Student: The target is small ribosomal subunit protein uS17 from Pyrococcus furiosus: MMRDIGLRVQPPAEKCDDPKCPWHGNLKIHGRVFEGIVVSDKPRKTVTVERQYYFYLNKYERYELRRSKIHAHNPPCINAKVGDKVLIAETRPLSKTKHFVVVAVLERAEERR

The starting antibody Fv, with heavy (HC) and light (LC) chains each numbered sequentially, is: VH: EVQLVQSGAEVKKPGSSVKVSCKASGGIFNVYTISWVRQAPGQGLEWMGAIDLLYGTTNYAQKFQGRVTITADESTSTAYMELSSLRSEDTAVYYCARNAGLKHYIAYWGQGTLVTVSS VL: NFMLTQPHSVSESPGKTVTISCTRSSGKIHLNFVQWYQQRPGSAPTTVIYEFFERASGVPDRFSGSIDSSSNSASLTISGLKTEDEADYYCQSYDDSTKYWVFGGGTKLTVL

This is the structural model for those sequences.
Amino acid sequence: MMRDIGLRVQPPAEKCDDPKCPWHGNLKIHGRVFEGIVVSDKPRKTVTVERQYYFYLNKYERYELRRSKIHAHNPPCINAKVGDKVLIAETRPLSKTKHFVVVAVLERAEERR
Amino acid sequence: EVQLVQSGAEVKKPGSSVKVSCKASGGIFNVYTISWVRQAPGQGLEWMGAIDLLYGTTNYAQKFQGRVTITADESTSTAYMELSSLRSEDTAVYYCARNAGLKHYIAYWGQGTLVTVSS
Amino acid sequence: NFMLTQPHSVSESPGKTVTISCTRSSGKIHLNFVQWYQQRPGSAPTTVIYEFFERASGVPDRFSGSIDSSSNSASLTISGLKTEDEADYYCQSYDDSTKYWVFGGGTKLTVL
């Protein structure tokens, strides 16, 4: 059974029974949506997604290139892997460090040049 | 590779409407914003409005509010811009443009569609 | 709401360096990224610089972007100027509060 998650992305083809899946479970998504590259998929049902961004340093009137790593729940029906470009969405805290869930894979690692 | 292919040139009379299509290929269509930008002869780029395909919301520049309608058909990966109550000042090349992922810059431009409004 | 102001035209000789400015009318220049688009005669625009500094794919490294807080402006710099760089250049920002895309008026670069 698949939910409307409030985003107009194509739902995953496979089903899962994960209660933390935004598509097949009861996890609601809200707030910010980010894209980034999966840099770790070692923990079970968890990915680390990296984003690069410019941060403005007011004191120095300069930008600094920074990277952030975001821990996100990885539903089995999506099963994002290292190197994939993914869309993650903010959700309720799933753990102390995990406040996001993968909602879609935008580009698989093989499709990225 | 992402491509945006627009419908062909049109000649319209004042007071009529035009609907320009923009078919996208490559990548996931619904994650992107499609903007419509026009350019009158010898003039600069003018943003008309956009559709945020992720949320299904539209935003129009104040100048075009009430005359422009931007829609999308997800099943055909096609966005549309309709401009009504055409005037001679609406003679321009109309571009569709797509952002890169969730970033707020244009990564891909369509080839442009010339709309000529004359009596 | 803010506007972006560009010079109408700039010119320079091949091999030299040209800088095109993009001045923000209200609020600080750093609040919203500036992008640069190139449009050759008869063609659709193409992206050359995004997020102030980043070159789009295939853009030579002689194109660069910068900001200057004191003049409240962003700039596109083209070094080693070539005749093929002759084009119109537009800056653009996205206003997060209104969700409007703001374009500068454009700058015609002539390579003499």
């Amino acid at each position: 059974m698949m939910r409307d998650i409030g985003l107009r992305v194509q739902p995953p083809a496979e089903k899962c029974d994960d209660p933390k899946c935004p598509w097949h479970g009861n996890l609601k998504i809200h707030g910010r949506v980010f894209e980034g590259i999966v840099v770790s998929d070692k923990p079970r049902k968890t990915v680390t997604v990296e984003r690069q961004y410019y941060f403005y340093l007011n004191k120095y009137e300069r930008y600094e290139l920074r990277r952030s790593k975001i821990h996100a729940h990885n539903p089995p029906c999506i099963n994002a892997k290292v190197g994939d470009k993914v869309l993650i969405a903010e959700t309720r805290p799933l753990s102390k460090t995990k406040h996001f869930v993968v909602v879609a894979v935008l580009e698989r690692a093989e499709e990225r040049r | 590779e992402v491509q945006l292919v627009q419908s062909g040139a049109e000649v319209k009379k004042p007071g009529s409407s035009v609907k320009v299509s923009c078919k996208a290929s490559g990548g996931i269509f619904n994650v992107y914003t499609i903007s419509w930008v026009r350019q009158a002869p010898g003039q600069g780029l003018e943003w008309m409005g956009a559709i945020d395909l992720l949320y299904g919301t539209t935003n129009y520049a104040q100048k075009f509010q009430g005359r422009v309608t931007i829609t999308a058909d997800e099943s055909t990966s096609t966005a549309y811009m309709e401009l009504s109550s055409l005037r001679s000042e609406d003679t321009a090349v109309y571009y569709c443009a797509r952002n890169a992922g969730l970033k707020h810059y244009i990564a891909y431009w369509g080839q442009g569609t010339l709309v000529t409004v004359s009596s | 709401n803010f506007m972006l102001t560009q010079p109408h035209s700039v010119s320079e000789s091949p091999g030299k360096t040209v800088t095109i400015s993009c001045t923000r009318s209200s609020g600080k220049i750093h609040l919203n990224f500036v992008q640069w688009y190139q449009q050759r005669p008869g063609s659709a625009p193409t992206t050359v610089i995004y997020e102030f500094f980043e070159r789009a794919s295939g853009v030579p490294d002689r194109f660069s972007g910068s900001i200057d807080s004191s003049s409240n402006s962003a700039s596109l710099t083209i070094s080693g100027l070539k005749t093929e760089d002759e084009a119109d250049y537009y800056c653009q920002s996205y206003d997060d509060s209104t969700k409007y895309w703001v374009f500068g008026g454009g700058t015609k670069l002539t390579v003499l």

Tutor: All structures and outcomes here are computed predictions rather than laboratory measurements.

Student: What does the first trial, HC L53W with LC H30Y, do?

Tutor: It is predicted to impair binding. LC Y30 keeps histidine's contacts with target Y56 and Y63, and HC W53 gains a backbone hydrogen bond to target R8. However, HC L102 loses target V33 and L87, a hydrophobic loss that may outweigh the gain.

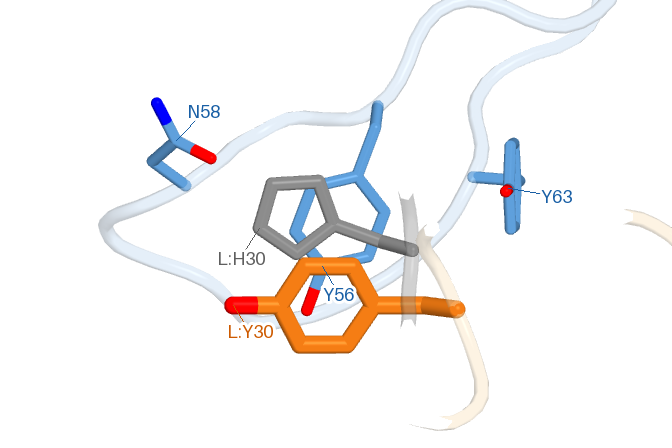
LC H30Y beside target Y56, N58 and Y63, with the old side chain gray, the new orange and target residues blue. Dashes in these pictures mark polar contacts in a single prediction; a bond that most other predictions lack is treated as absent in the text.

Student: And HC I28T with LC E54R?

Tutor: The calculation disfavors it. HC T28 adds a hydrogen bond to the backbone of target L106, while LC R54 shifts its hydrogen bond from target Y54 to target Q52. Either substitution could be responsible.

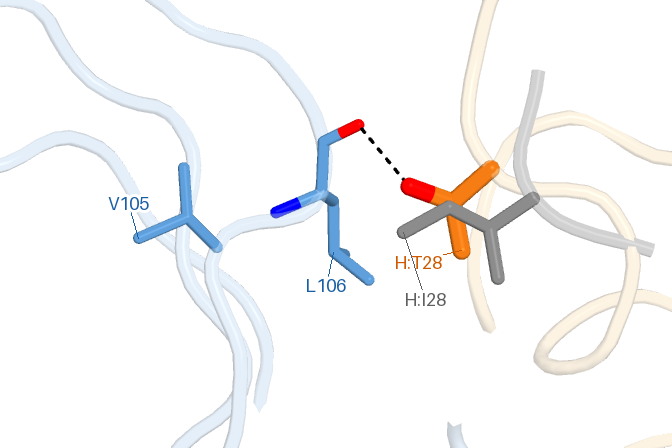
HC I28T near target V105 and L106.

Student: What about HC G56D with LC H30V?

Tutor: Predicted binding is about unchanged, so the start remains the baseline. HC D56 gains a salt bridge to target R8, while LC S69 loses its contacts. Valine preserves histidine's packing and backbone hydrogen bond, suggesting LC 30 needs no ring.

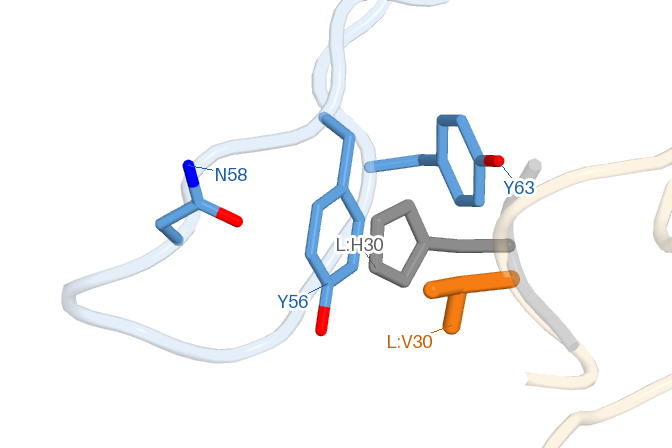
LC H30V beside target Y56, N58 and Y63.

Student: How does HC L53D/G101N with LC H30L fare?

Tutor: It is a large predicted loss. HC L53 and G101 originally just brush target R8 and E35, respectively. The variant cannot be placed reliably, so contacts offer no explanation.

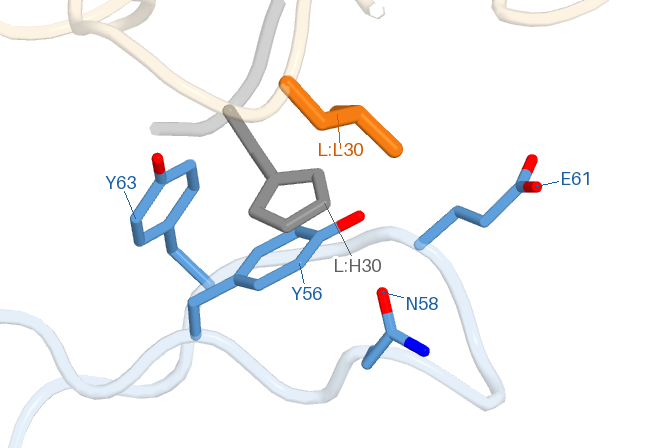
LC H30L with target Y56, N58, E61 and Y63.

Student: And HC T57K with LC F52H?

Tutor: This design is more likely to bind, by the model, and becomes the baseline. Like phenylalanine, LC H52 rests against target Y63, but its nitrogen-bearing ring also forms a hydrogen bond there. HC 57 makes no lasting contact either way, so histidine is the likelier contributor, though this trial cannot separate them.

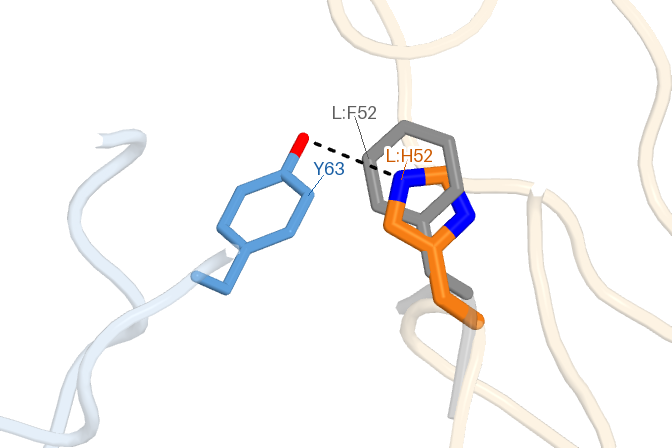
LC F52H beside target Y63.

Student: What comes of HC N30Y/Y55R?

Tutor: There is little predicted change, and the baseline stays. HC 30 loses its hydrogen bond to the backbone of target R8, and HC 55 stops packing against target L7. Those contacts may be dispensable, or offset by HC V31 reaching target V9.

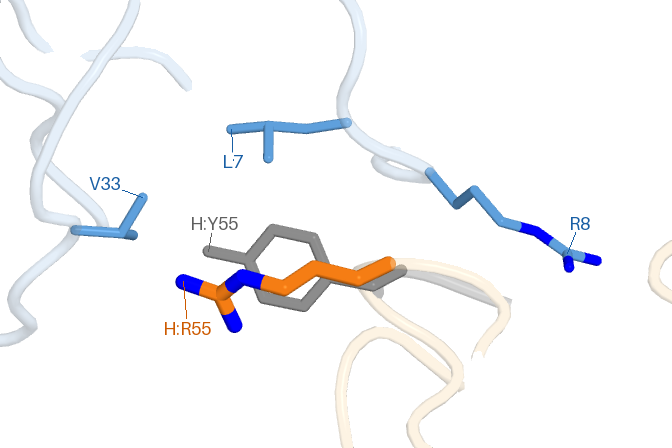
HC Y55R near target L7, R8 and V33.

Student: And LC H30G/F33P?

Tutor: The calculation strongly disfavors it and finds no dependable pose. In the baseline, these side chains together cover target Y54, Y56 and Y63. Glycine and proline remove that aromatic surface and may also reshape the loop.

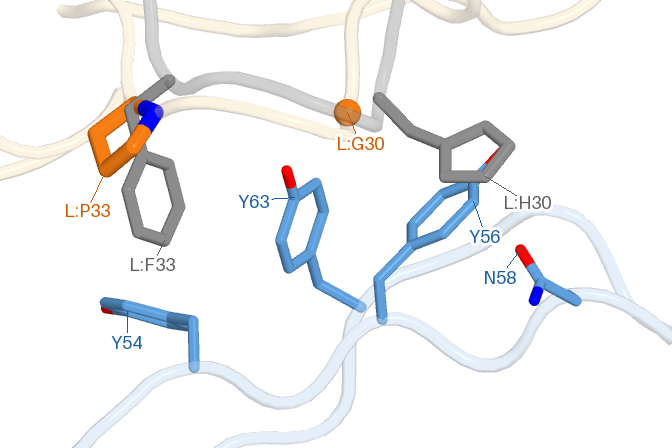
LC H30G/F33P with target Y54, Y56, N58 and Y63.

Student: What about HC D52N with LC E54Q/W101Y?

Tutor: That is a predicted gain, and all three carry forward. LC Q54 keeps glutamate's hydrogen bond to target Y54 without the charge. The other two positions make no stable contact before or after, so the source of the gain is unclear.

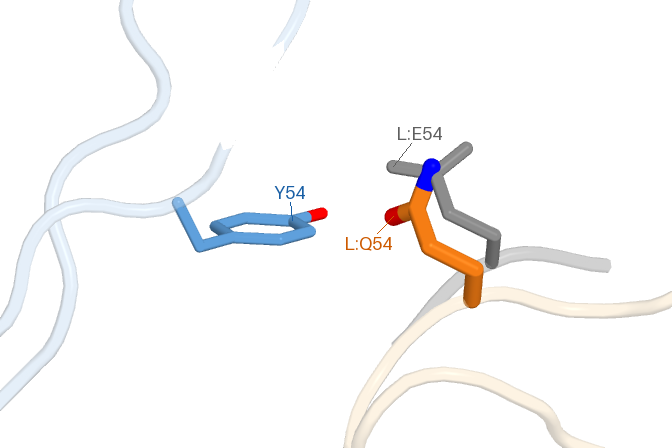
LC E54Q beside target Y54.

Student: What happens with the reversion LC H52F alone?

Tutor: It is predicted to impair binding. Phenylalanine still lies against target Y63 but cannot supply the hydrogen bond. This isolates histidine's advantage and suggests that bond is the reason.

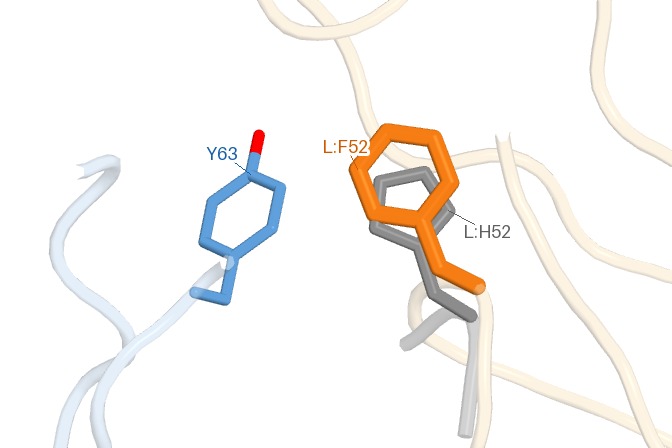
LC H52F beside target Y63.

Student: And HC Y55W with LC F33M?

Tutor: By the model, this pair is less likely to bind. HC W55 reaches target V33 as well as L7, and LC M33 still meets target Y54 and Y63. Flexible methionine may suit those rings less than phenylalanine does, and HC Y32 also loses a hydrogen bond to target E35.

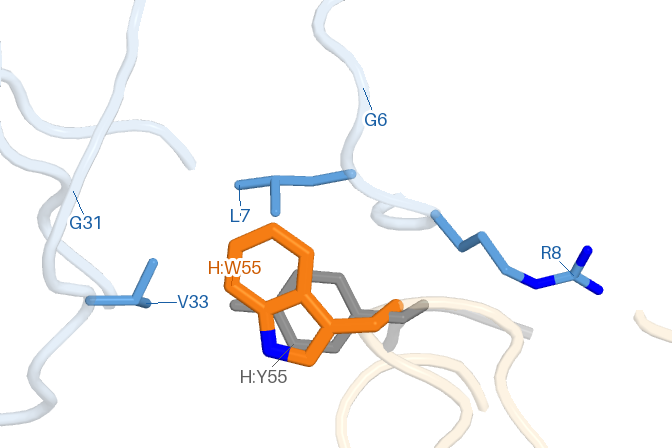
HC Y55W among target G6, L7, R8, G31 and V33.

Student: How about HC G101Q with LC H52F/Q54V?

Tutor: The predicted loss is large. HC Q101 gains a hydrogen bond to target E35, but HC Y32 and L102 lose theirs. The nonpolar LC replacements also give up hydrogen bonds to target Y63 and Y54, so the cost plausibly spans both chains.

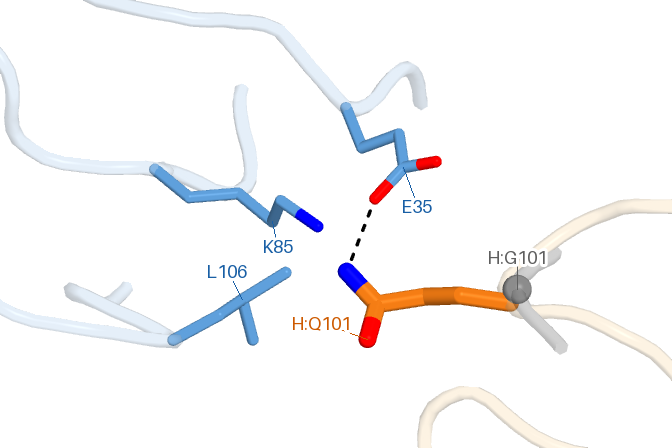
HC G101Q near target E35, K85 and L106.

Student: And LC H30L/E51A?

Tutor: It is disfavored by the calculation. LC L30 keeps target Y56 but loses Y63, and LC A51 gives up a glancing contact with target Y54. LC F33 also leaves target Y54 and Y63, suggesting a looser fit across the tyrosines.

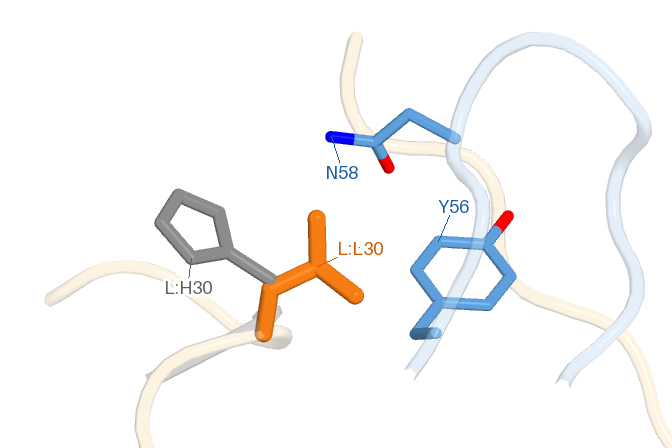
LC H30L near target Y56 and N58, with the old binder overlaid on the new pose.

Student: What does HC L53Q do by itself?

Tutor: It gives a slight predicted gain and joins the baseline. Both side chains only graze target R8, and HC E74 loses its salt bridge to that arginine, so the contacts do not explain the improvement.

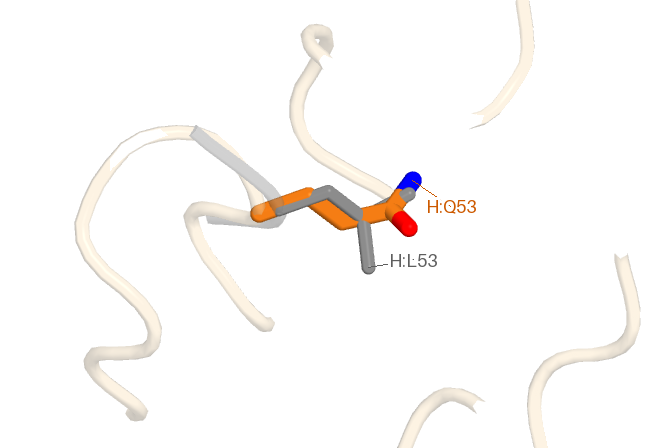
HC L53Q, with no target residue close enough to draw.

Student: And HC Q53Y with LC H30L/Q54N?

Tutor: This design is much less likely to bind, by the model. Both LC positions retain their tyrosine contacts, and HC Y53 adds a backbone hydrogen bond to target R8. Nothing there accounts for the drop.

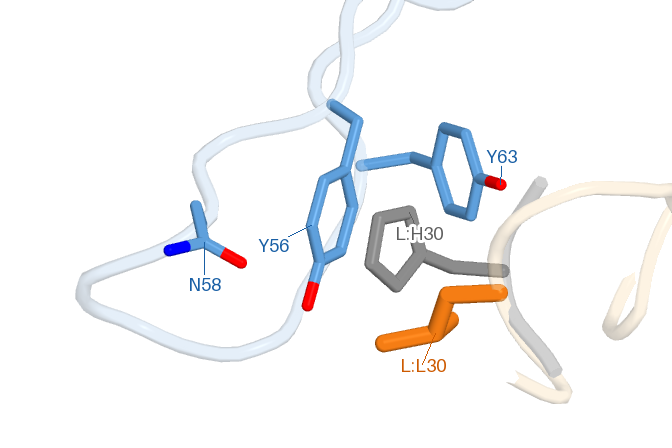
LC H30L beside target Y56, N58 and Y63.

Student: What about HC Q53E with LC F33I/H52W?

Tutor: It is probably a predicted loss, so the baseline stands. HC E53 gains a salt bridge to target R8, and LC W52 keeps the hydrogen bond to target Y63 while reaching target Y54. But LC I33 loses both tyrosines, perhaps because its shorter, branched side chain cannot replace a ring.

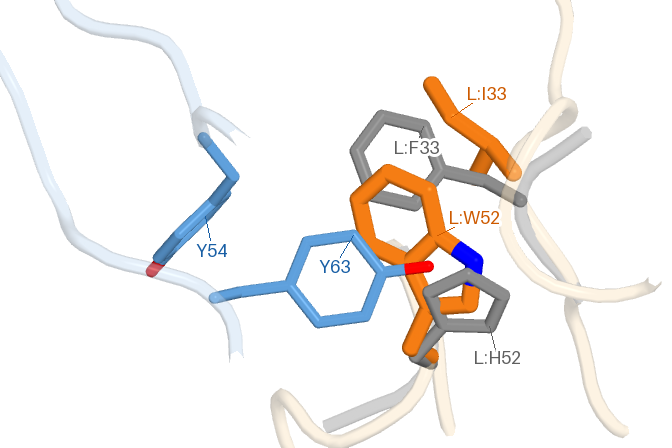
LC F33I/H52W with target Y54 and Y63.

Student: Which design is best overall?

Tutor: The one carrying HC D52N/L53Q/T57K and LC F52H/E54Q/W101Y. The calculation strongly favors it over the start, with moderate confidence in its interface. Its sequence is: VH: EVQLVQSGAEVKKPGSSVKVSCKASGGIFNVYTISWVRQAPGQGLEWMGAINQLYGKTNYAQKFQGRVTITADESTSTAYMELSSLRSEDTAVYYCARNAGLKHYIAYWGQGTLVTVSS VL: NFMLTQPHSVSESPGKTVTISCTRSSGKIHLNFVQWYQQRPGSAPTTVIYEHFQRASGVPDRFSGSIDSSSNSASLTISGLKTEDEADYYCQSYDDSTKYYVFGGGTKLTVL

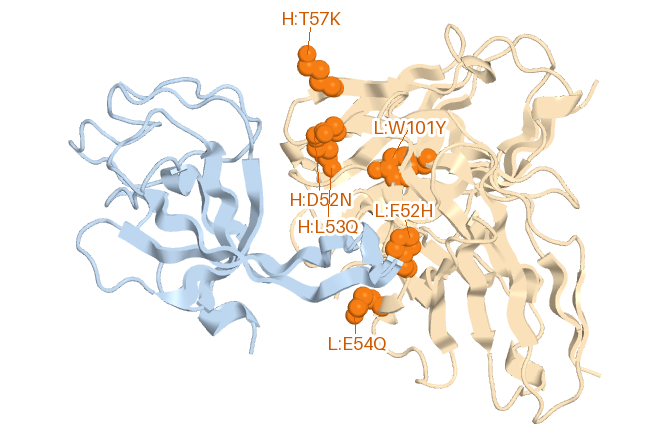
The final complex, with the target pale blue, the binder pale orange and side chains that differ from the start as orange spheres.

Student: So what does this target want from a binder?

Tutor: The predictions favor packing combined with hydrogen bonds around target Y54, Y56 and Y63. The clearest preference is histidine over phenylalanine at LC 52. Combined trials more tentatively support an aromatic ring at LC 33, glutamine at LC 54, and histidine or valine at LC 30.

On the other chain, the favored design sets hydrophobic HC I28 against target L106, HC L54 and Y55 against target L7, and HC L102 along target V33 to E35. HC Y32 and the backbone of HC L102 hydrogen-bond to target E35, and glutamine is slightly preferred to leucine at HC 53.

The predictions discourage leucine or glycine at LC 30, replacing LC F33, and enlarging HC G101, although each appears only alongside other substitutions. Added bonds to target R8 bring no reliable predicted gain.